Substitutions in a Minibinder for Holo-[acyl-carrier-protein] Synthase

Target, holo-[acyl-carrier-protein] synthase from Micrococcales: MIRGIGIDVVNIERFAETIRRTPALVGRLFTAKESEGLTARSLAARFAAKEALAKALGAPGGLAWHDAVIEGGRGEPPVIRLTGTCADRAAQLGATRWHVSLTHDEPVAQAVVILEG
Starting design, a 63-residue minibinder: SELEEEERYAESSLKLFRKLIRDLRRHYERGKLSEEAYRYAVEAIEESMRQVERDFERAAAAQ

Predicted starting complex, target first:
Amino acid sequence: MIRGIGIDVVNIERFAETIRRTPALVGRLFTAKESEGLTARSLAARFAAKEALAKALGAPGGLAWHDAVIEGGRGEPPVIRLTGTCADRAAQLGATRWHVSLTHDEPVAQAVVILEG
Amino acid sequence: SELEEEERYAESSLKLFRKLIRDLRRHYERGKLSEEAYRYAVEAIEESMRQVERDFERAAAAQ
């Protein structure tokens, strides 16, 4: 059964300028491990994935950015690991598994997240 | 021009949505995504693609 879906589109250059102006935002959005070694376009795609996840969870407010960690990529399929606020919300919705797909090609990054349960 | 930039953004967006659909198909074929989830997600992405086209048409008509 589908428990939620989210789709998000991010302008890569706008995202890159935002983190250039406010470098601390990278650490607010991502753990150090998530962001290590990634280009701005790769971070924009992961941000789109976190936004898509929030939409799939019904955008309830109070979701913590670090409670949804994107792992993999760069030749490996990405996955989302949910903890804390995000895991609690997924459980409230009856979601028992989730899927992410993300991609980028200038000027756009996009992601989709699906919750099943 | 601004319209040319909007056209490039729309074209890139549509190209990427098609890539997301292909990636979801692979997940489904590998048994990692249910048929129900695959069909639902493709339908949602296709509606997003239609919205991109409508938005561009409105921008072009405003010229």
The structures and the changes in binding described here are all computed; none has been measured in the lab.

1. Problem: The starting design is the first reference. K19M and L24A both fall on helix 1 of the binder. What happens when a charged side chain becomes a greasy one and a large greasy one shrinks? Solution: The design is expected to be a weaker binder, so the reference stands. M19 only grazes target T103, much as K19 does. L24 rests against target V112, while A24 holds no steady contact, and L20 loses touch with L102. Lost greasy contact at position 24 is a likely reason, though the two substitutions are not separated.

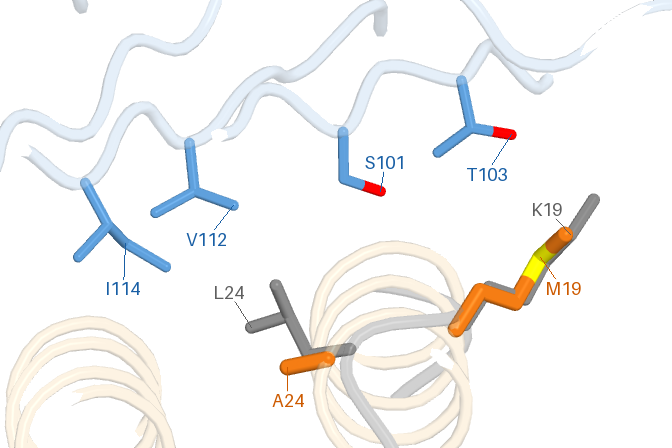
Close-up of K19M and L24A with target residues S101, T103, V112 and I114; the old side chains are gray, the new ones orange and the target's residues blue. In every panel, a dashed line is a polar contact in that particular model; some don't hold up in repeat predictions, and the text doesn't count them.

2. Problem: L16A trims a large side chain in the middle of helix 1. Does the binder need that bulk? Solution: This design is expected to be a stronger binder and becomes the reference. L16 touches T103, H104, D105, V108 and Q110 of the target; A16 keeps only Q110. Nearby, S12 trades its hydrogen bond to the backbone of D105 for one to the D105 side chain and one to the backbone of E106, and K15 now lies against D105. The same nearby gains appear in the weaker design before this one, so the contacts do not really explain the improvement.

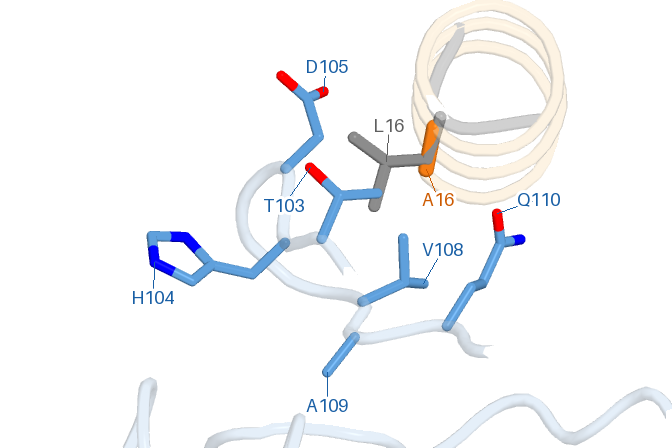
Close-up of L16A with target residues T103, H104, D105, V108, A109 and Q110.

3. Problem: K32Y changes the loop between the helices, and A37I enlarges a small residue on helix 2. Can the binder accept both? Solution: It is expected to be a much weaker binder, and the reference is kept. Y32 leaves R97 for P77 on the target. I37 keeps E116 and adds I2 and I114, yet S12 loses its hydrogen bond to D105 and S34 loses its own to E116. The lost polar contacts may outweigh the added greasy ones; which substitution is to blame remains open.

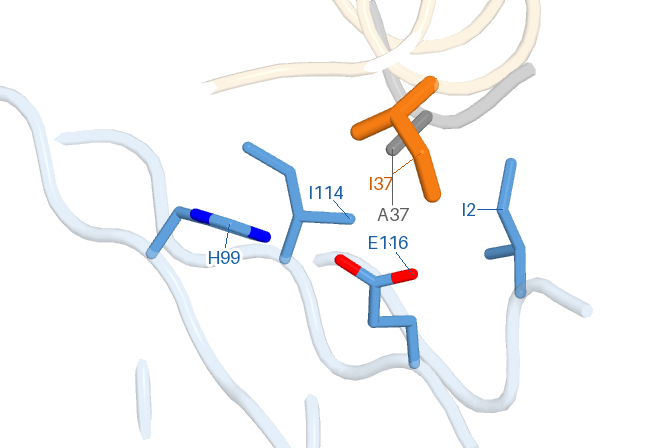
Close-up of A37I with target residues I2, H99, I114 and E116.

4. Problem: K15E reverses the charge of one helix 1 residue. How does the target respond? Solution: The design is expected to be a weaker binder, and the reference does not change. K15 forms a salt bridge with target D105. E15 still lies against D105 but has no salt bridge, and S12 loses its hydrogen bond to the same residue. Two negative charges side by side probably repel each other.

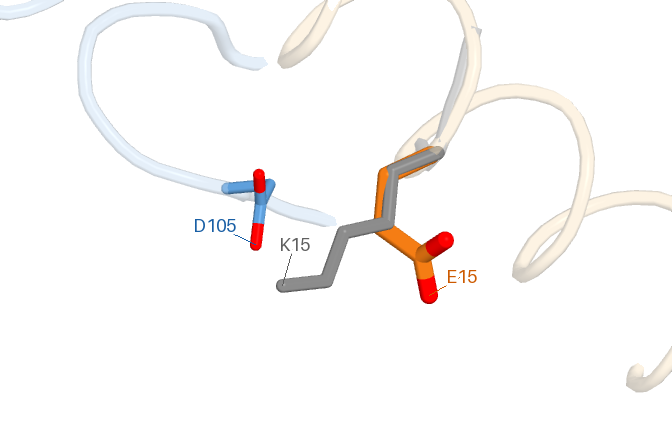
Close-up of K15E with target residue D105.

5. Problem: K15L and L20I alter helix 1, while S48R places a positive charge on helix 2. What do the three do together? Solution: Expected binding is about the same, so the reference carries on. L15 gives up the salt bridge and hardly reaches D105. I20 keeps T103, Q110, A111 and V112 but loses S101 and L102, and R48 makes fuller contact with I7 than S48 does. Small gains and losses may cancel out here, since isoleucine is still greasy and leucine, unlike glutamate, does not repel D105.

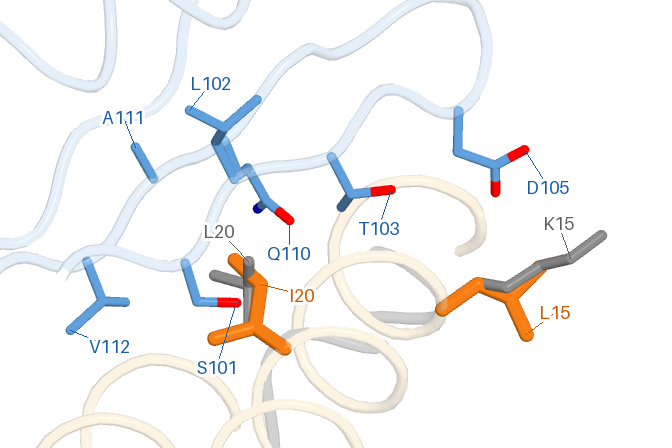
Close-up of K15L and L20I with target residues S101, L102, T103, D105, Q110, A111 and V112.

6. Problem: F17V and D23L lie on helix 1, E36L on helix 2. Can smaller or greasier side chains serve at these places? Solution: The design is expected to be a far weaker binder, and the reference remains. In the reference, F17 sits against I7 and Q110, D23 hydrogen-bonds to S101, and E36 hydrogen-bonds to the backbone of M1. With all three changed, the binder is no longer placed reliably on the target, so no new contacts can be read. Losing an aromatic ring and two polar partners at once is a plausible cause, but the shares are unknown.

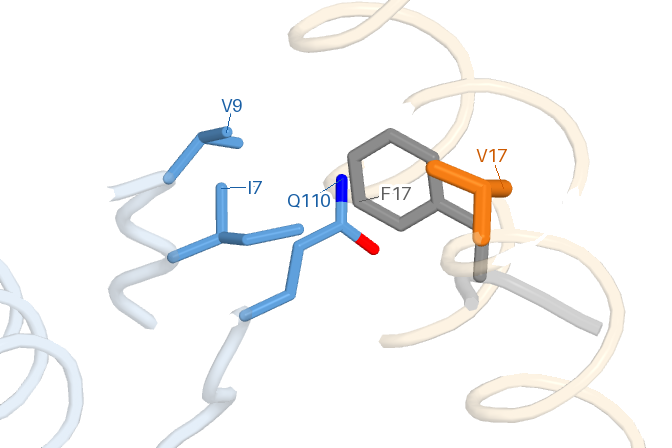
Close-up of F17V with target residues I7, V9 and Q110.

7. Problem: S12T adds one methyl group on helix 1 and keeps the hydroxyl. Is so small a change noticed? Solution: It is, for this is expected to be a much weaker binder, and the reference is retained. S12 hydrogen-bonds to D105 and to the backbone of E106. T12 makes neither bond and instead rests against D105 and P107. K15 also loses its salt bridge with D105, and K19 its hydrogen bond to the backbone of H104. The likely reason is that a little added bulk does not repay the lost polar contacts.

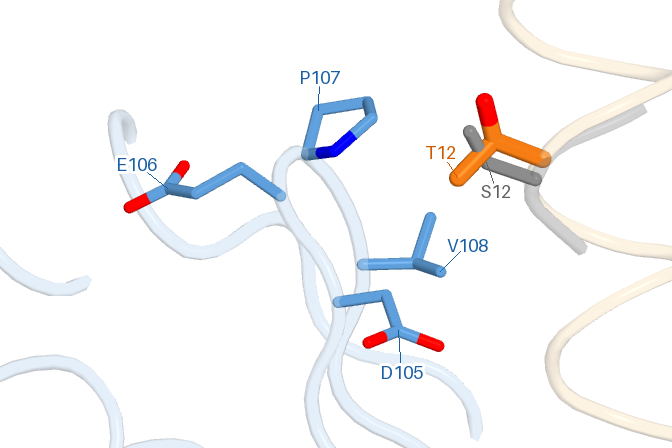
Close-up of S12T with target residues D105, E106, P107 and V108.

8. Problem: L24P puts a proline in helix 1, and L33K puts a charge in the loop. What becomes of the interface? Solution: A far weaker binder is expected, and the reference holds. L24 normally covers S101 and V112 of the target, and L33 covers H99. After the change, the prediction gives no dependable position for the binder, so neither new contact can be judged. Proline tends to break helices, which is a probable part of the cause, but L33K comes with it.

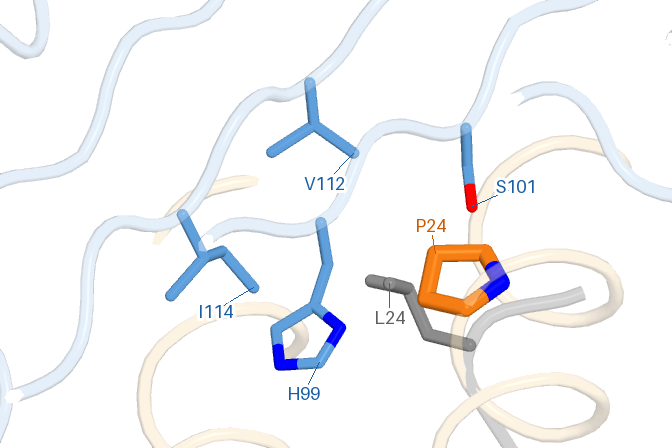
Close-up of L24P with target residues H99, S101, V112 and I114.

9. Problem: S13L and H27N are on helix 1, A37I on helix 2. Does this mix of greasy and polar changes help? Solution: No, it is expected to be a weaker binder, and the reference stays in place. S13 gives up a backbone hydrogen bond to Q110, while L13 gains V9 and V108. N27 shifts from slight contact with P77 to slight contact with V100, and I37 adds I2 and I114 to E116. S12 loses both its hydrogen bonds. Again, greasy gains may not cover polar losses, and no single substitution can be blamed.

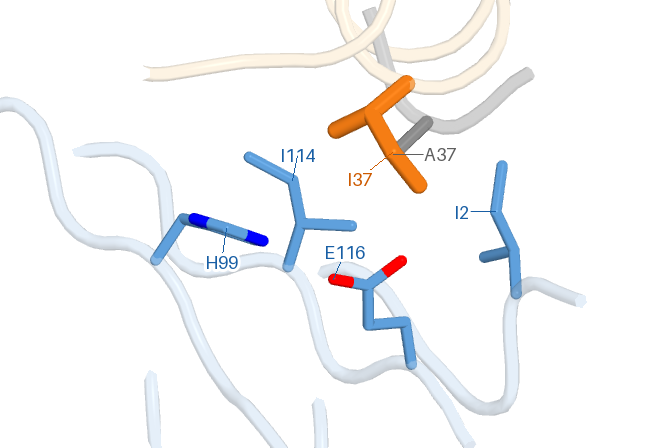
Close-up of A37I with target residues I2, H99, I114 and E116.

10. Problem: F17W swaps one aromatic side chain on helix 1 for a larger one. Is there room? Solution: This is expected to be a much weaker binder, so the reference is unchanged. W17 keeps I7, Q110 and the backbone hydrogen bond of F17, and even adds V9. However, S12 loses its hydrogen bond to D105, and K19 loses T103 and the backbone of H104. The larger ring may disturb its neighbors, though the contacts alone do not account for so large a drop.

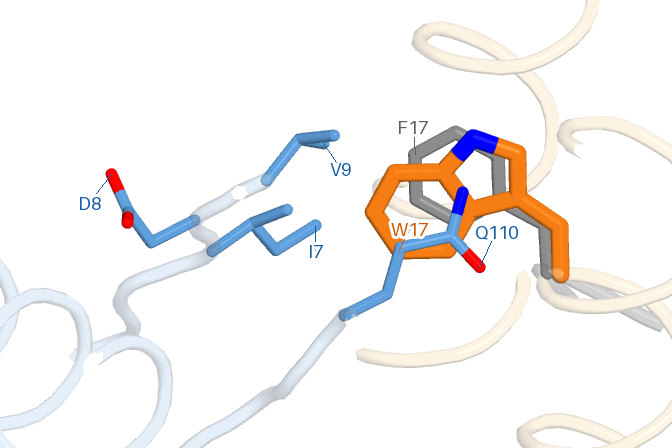
Close-up of F17W with target residues I7, D8, V9 and Q110.

11. Problem: K19R is on helix 1, L33F in the loop and Y40H on helix 2. Can near relatives stand in for the originals? Solution: Together they are expected to make a far weaker binder, and the reference survives. R19 keeps the salt bridge with D105 and the hydrogen bond to the backbone of H104 but leaves T103. F33 still covers H99. Y40 touches I2 and I5, whereas H40 reaches only I2, and E36 loses its hydrogen bond to the backbone of M1. Histidine is smaller and more polar than tyrosine, which may suit these isoleucines less, but the effects are not separated.

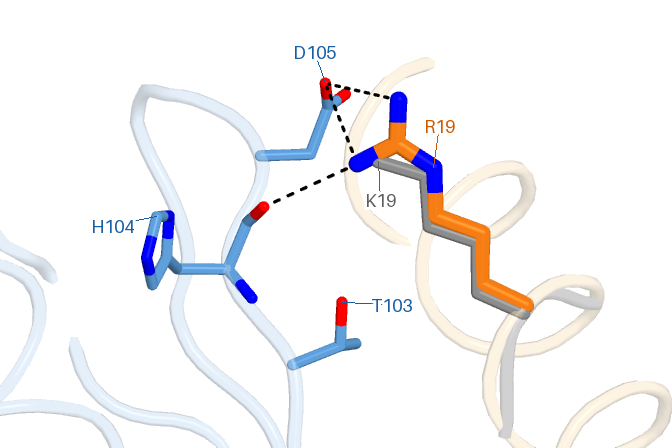
Close-up of K19R with target residues T103, H104 and D105.

12. Problem: K15H and L24T both make helix 1 side chains smaller. What is the cost? Solution: A large one, as the design is expected to be a much weaker binder and the reference is not replaced. H15 hydrogen-bonds to D105 in place of the salt bridge. T24 barely meets S101 and V112, where L24 covers both. K19 also loses its salt bridge with D105, despite new contacts from S12 to P107 and F17 to V9. Weaker charge pairing and less greasy cover are both possible reasons.

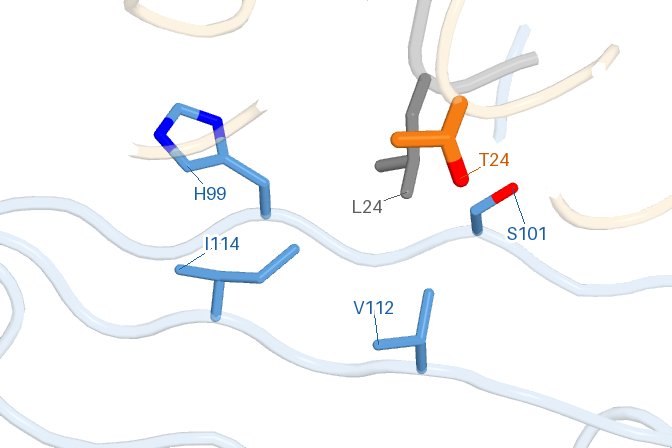
Close-up of L24T with target residues H99, S101, V112 and I114.

13. Problem: K15R keeps a positive charge on helix 1, while L20R introduces one. Does the target tolerate the pair? Solution: It is expected to be a far weaker binder, and the reference persists. R15 keeps the salt bridge with D105. R20 gains a hydrogen bond to S101 but loses Q110 and A111, and K19 lets go of T103 and H104. A charge placed among greasy neighbors is a likely problem at position 20, though K15R may contribute.

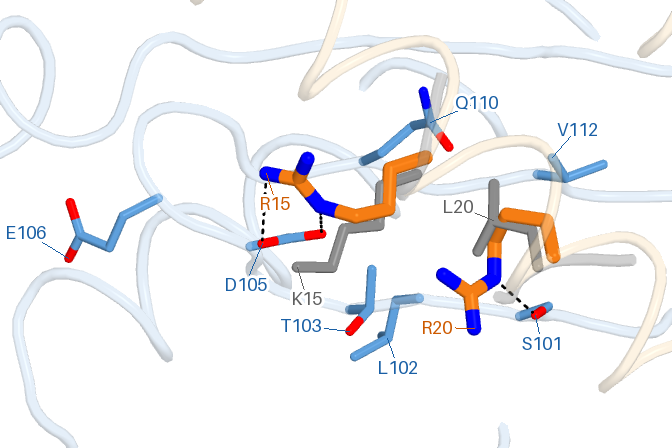
Close-up of K15R and L20R with target residues S101, L102, T103, D105, E106, Q110 and V112.

14. Problem: H27M is near the end of helix 1, and I45L reshapes a greasy side chain on helix 2. Do they matter? Solution: The design is expected to be a stronger binder and is the new reference. M27 leaves P77 for light contact with H99, V100 and S101. L45 keeps V112 and adds I7, while L24 moves from S101 to I114. Hydrogen bonds from K19 to H104 and from E36 to M1 disappear. Extra greasy contact is a reasonable explanation, shared between two untested halves.

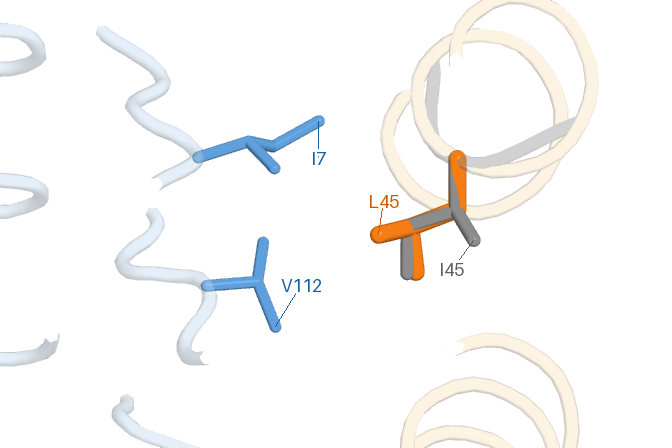
Close-up of I45L with target residues I7 and V112.

15. Problem: S13L now stands alone on helix 1. What does it do without companions? Solution: It is expected to be a weaker binder, and the reference stays as it is. L13 touches V9 and V108 and keeps the backbone hydrogen bond to Q110, but the bond made by the serine side chain is gone. S12 also loses D105, and L24 loses I114. Leucine's side chain cannot hydrogen-bond, which probably matters beside Q110.

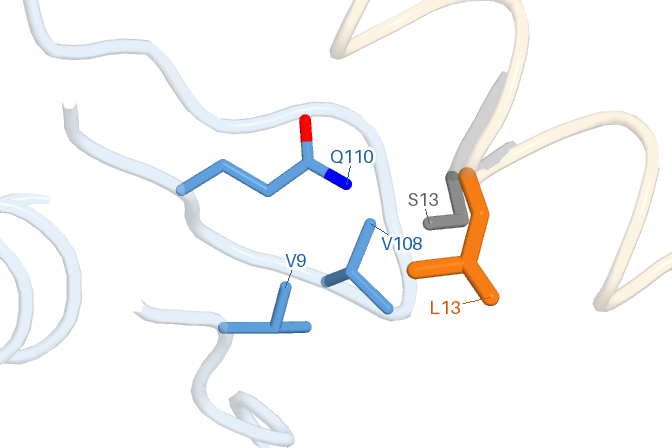
Close-up of S13L with target residues V9, V108 and Q110.

16. Problem: S48A removes a hydroxyl from helix 2. Is it missed? Solution: Apparently not: expected binding is about the same, and the reference is kept. S48 only brushes I7, and A48 has no steady contact at all. With so little contact to begin with, little is likely to be lost.

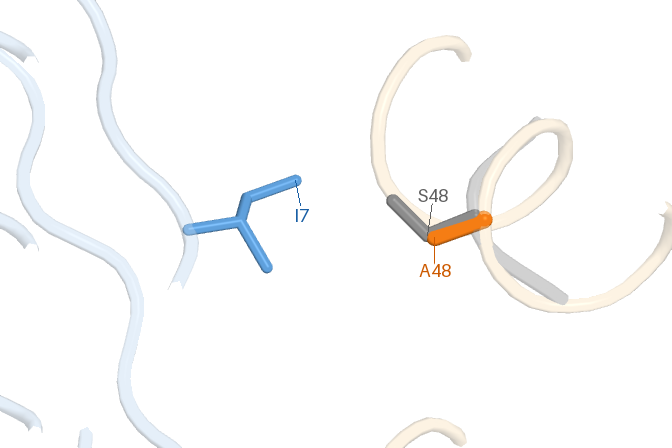
Close-up of S48A with target residue I7.

17. Problem: Y9W, S12I and A16L all enlarge side chains on helix 1, the last restoring the original leucine. Does the target accept the added bulk? Solution: Yes, this is expected to be a stronger binder and takes over as the reference. W9 keeps N11, P107 and V108 and adds V9. I12 gives up hydrogen bonds to D105 and E106 but covers D105, P107 and V108. L16 regains T103, H104, D105 and V108, and R8 now hydrogen-bonds to the backbone of E106. Broader greasy cover is the likely reason, though the three cannot be ranked.

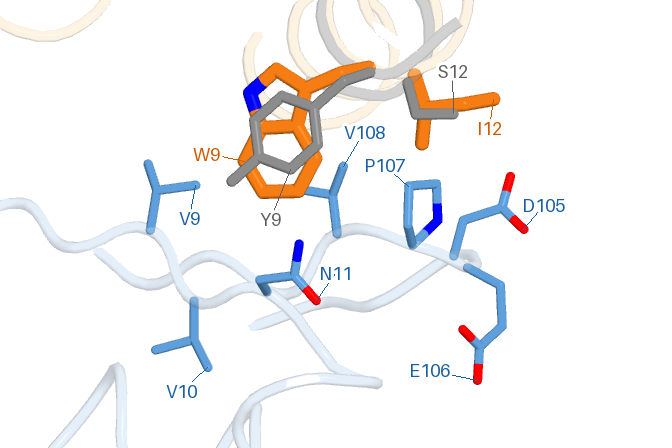
Close-up of Y9W and S12I with target residues V9, V10, N11, D105, E106, P107 and V108.

This last reference is the best design overall, and is expected to be a far stronger binder than the starting design: SELEEEERWAEISLKLFRKLIRDLRRMYERGKLSEEAYRYAVEALEESMRQVERDFERAAAAQ

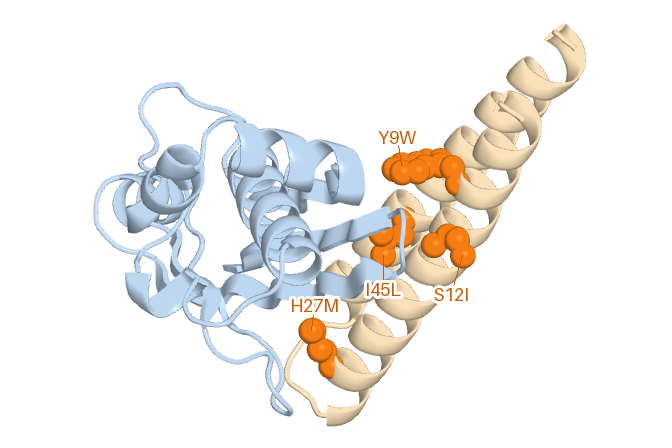
The whole final complex, with the target pale blue, the binder pale orange and the side chains that differ from the start shown as orange spheres.

What this target wants from a binder

The predictions favor a helix 1 that lays greasy and aromatic side chains along the target's strands. W9 and I12 cover the stretch around P107 and V108, F17 meets I7, V9 and Q110, and L20 and L24 cover the region from S101 to V112 and I114. F17 looks demanding: tryptophan alone is much weaker, and valine fails in company. Position 20 seems to accept isoleucine but not arginine, while alanine, threonine and proline at 24 appear only in weaker designs, always with partners.

Position 12 depends on its surroundings. Threonine alone is much weaker than serine, yet isoleucine belongs to a stronger design beside W9 and L16. Position 16 is similar, since alanine helps early and leucine returns in that same stronger trio.

Near D105, the predictions favor lysine at 15 and disfavor glutamate. The salt bridge may not be essential, as leucine is tolerated in one mixed design. S13 is best left able to hydrogen-bond with Q110.

On helix 2, Y40 and L45 supply greasy contact to I2, I5, I7 and V112. A37 is perhaps best kept small, as isoleucine appears only in two weaker mixtures, and position 48 seems free to vary. Above all, the predictions advise against negative charge facing D105, charge among the greasy contacts, and proline within helix 1.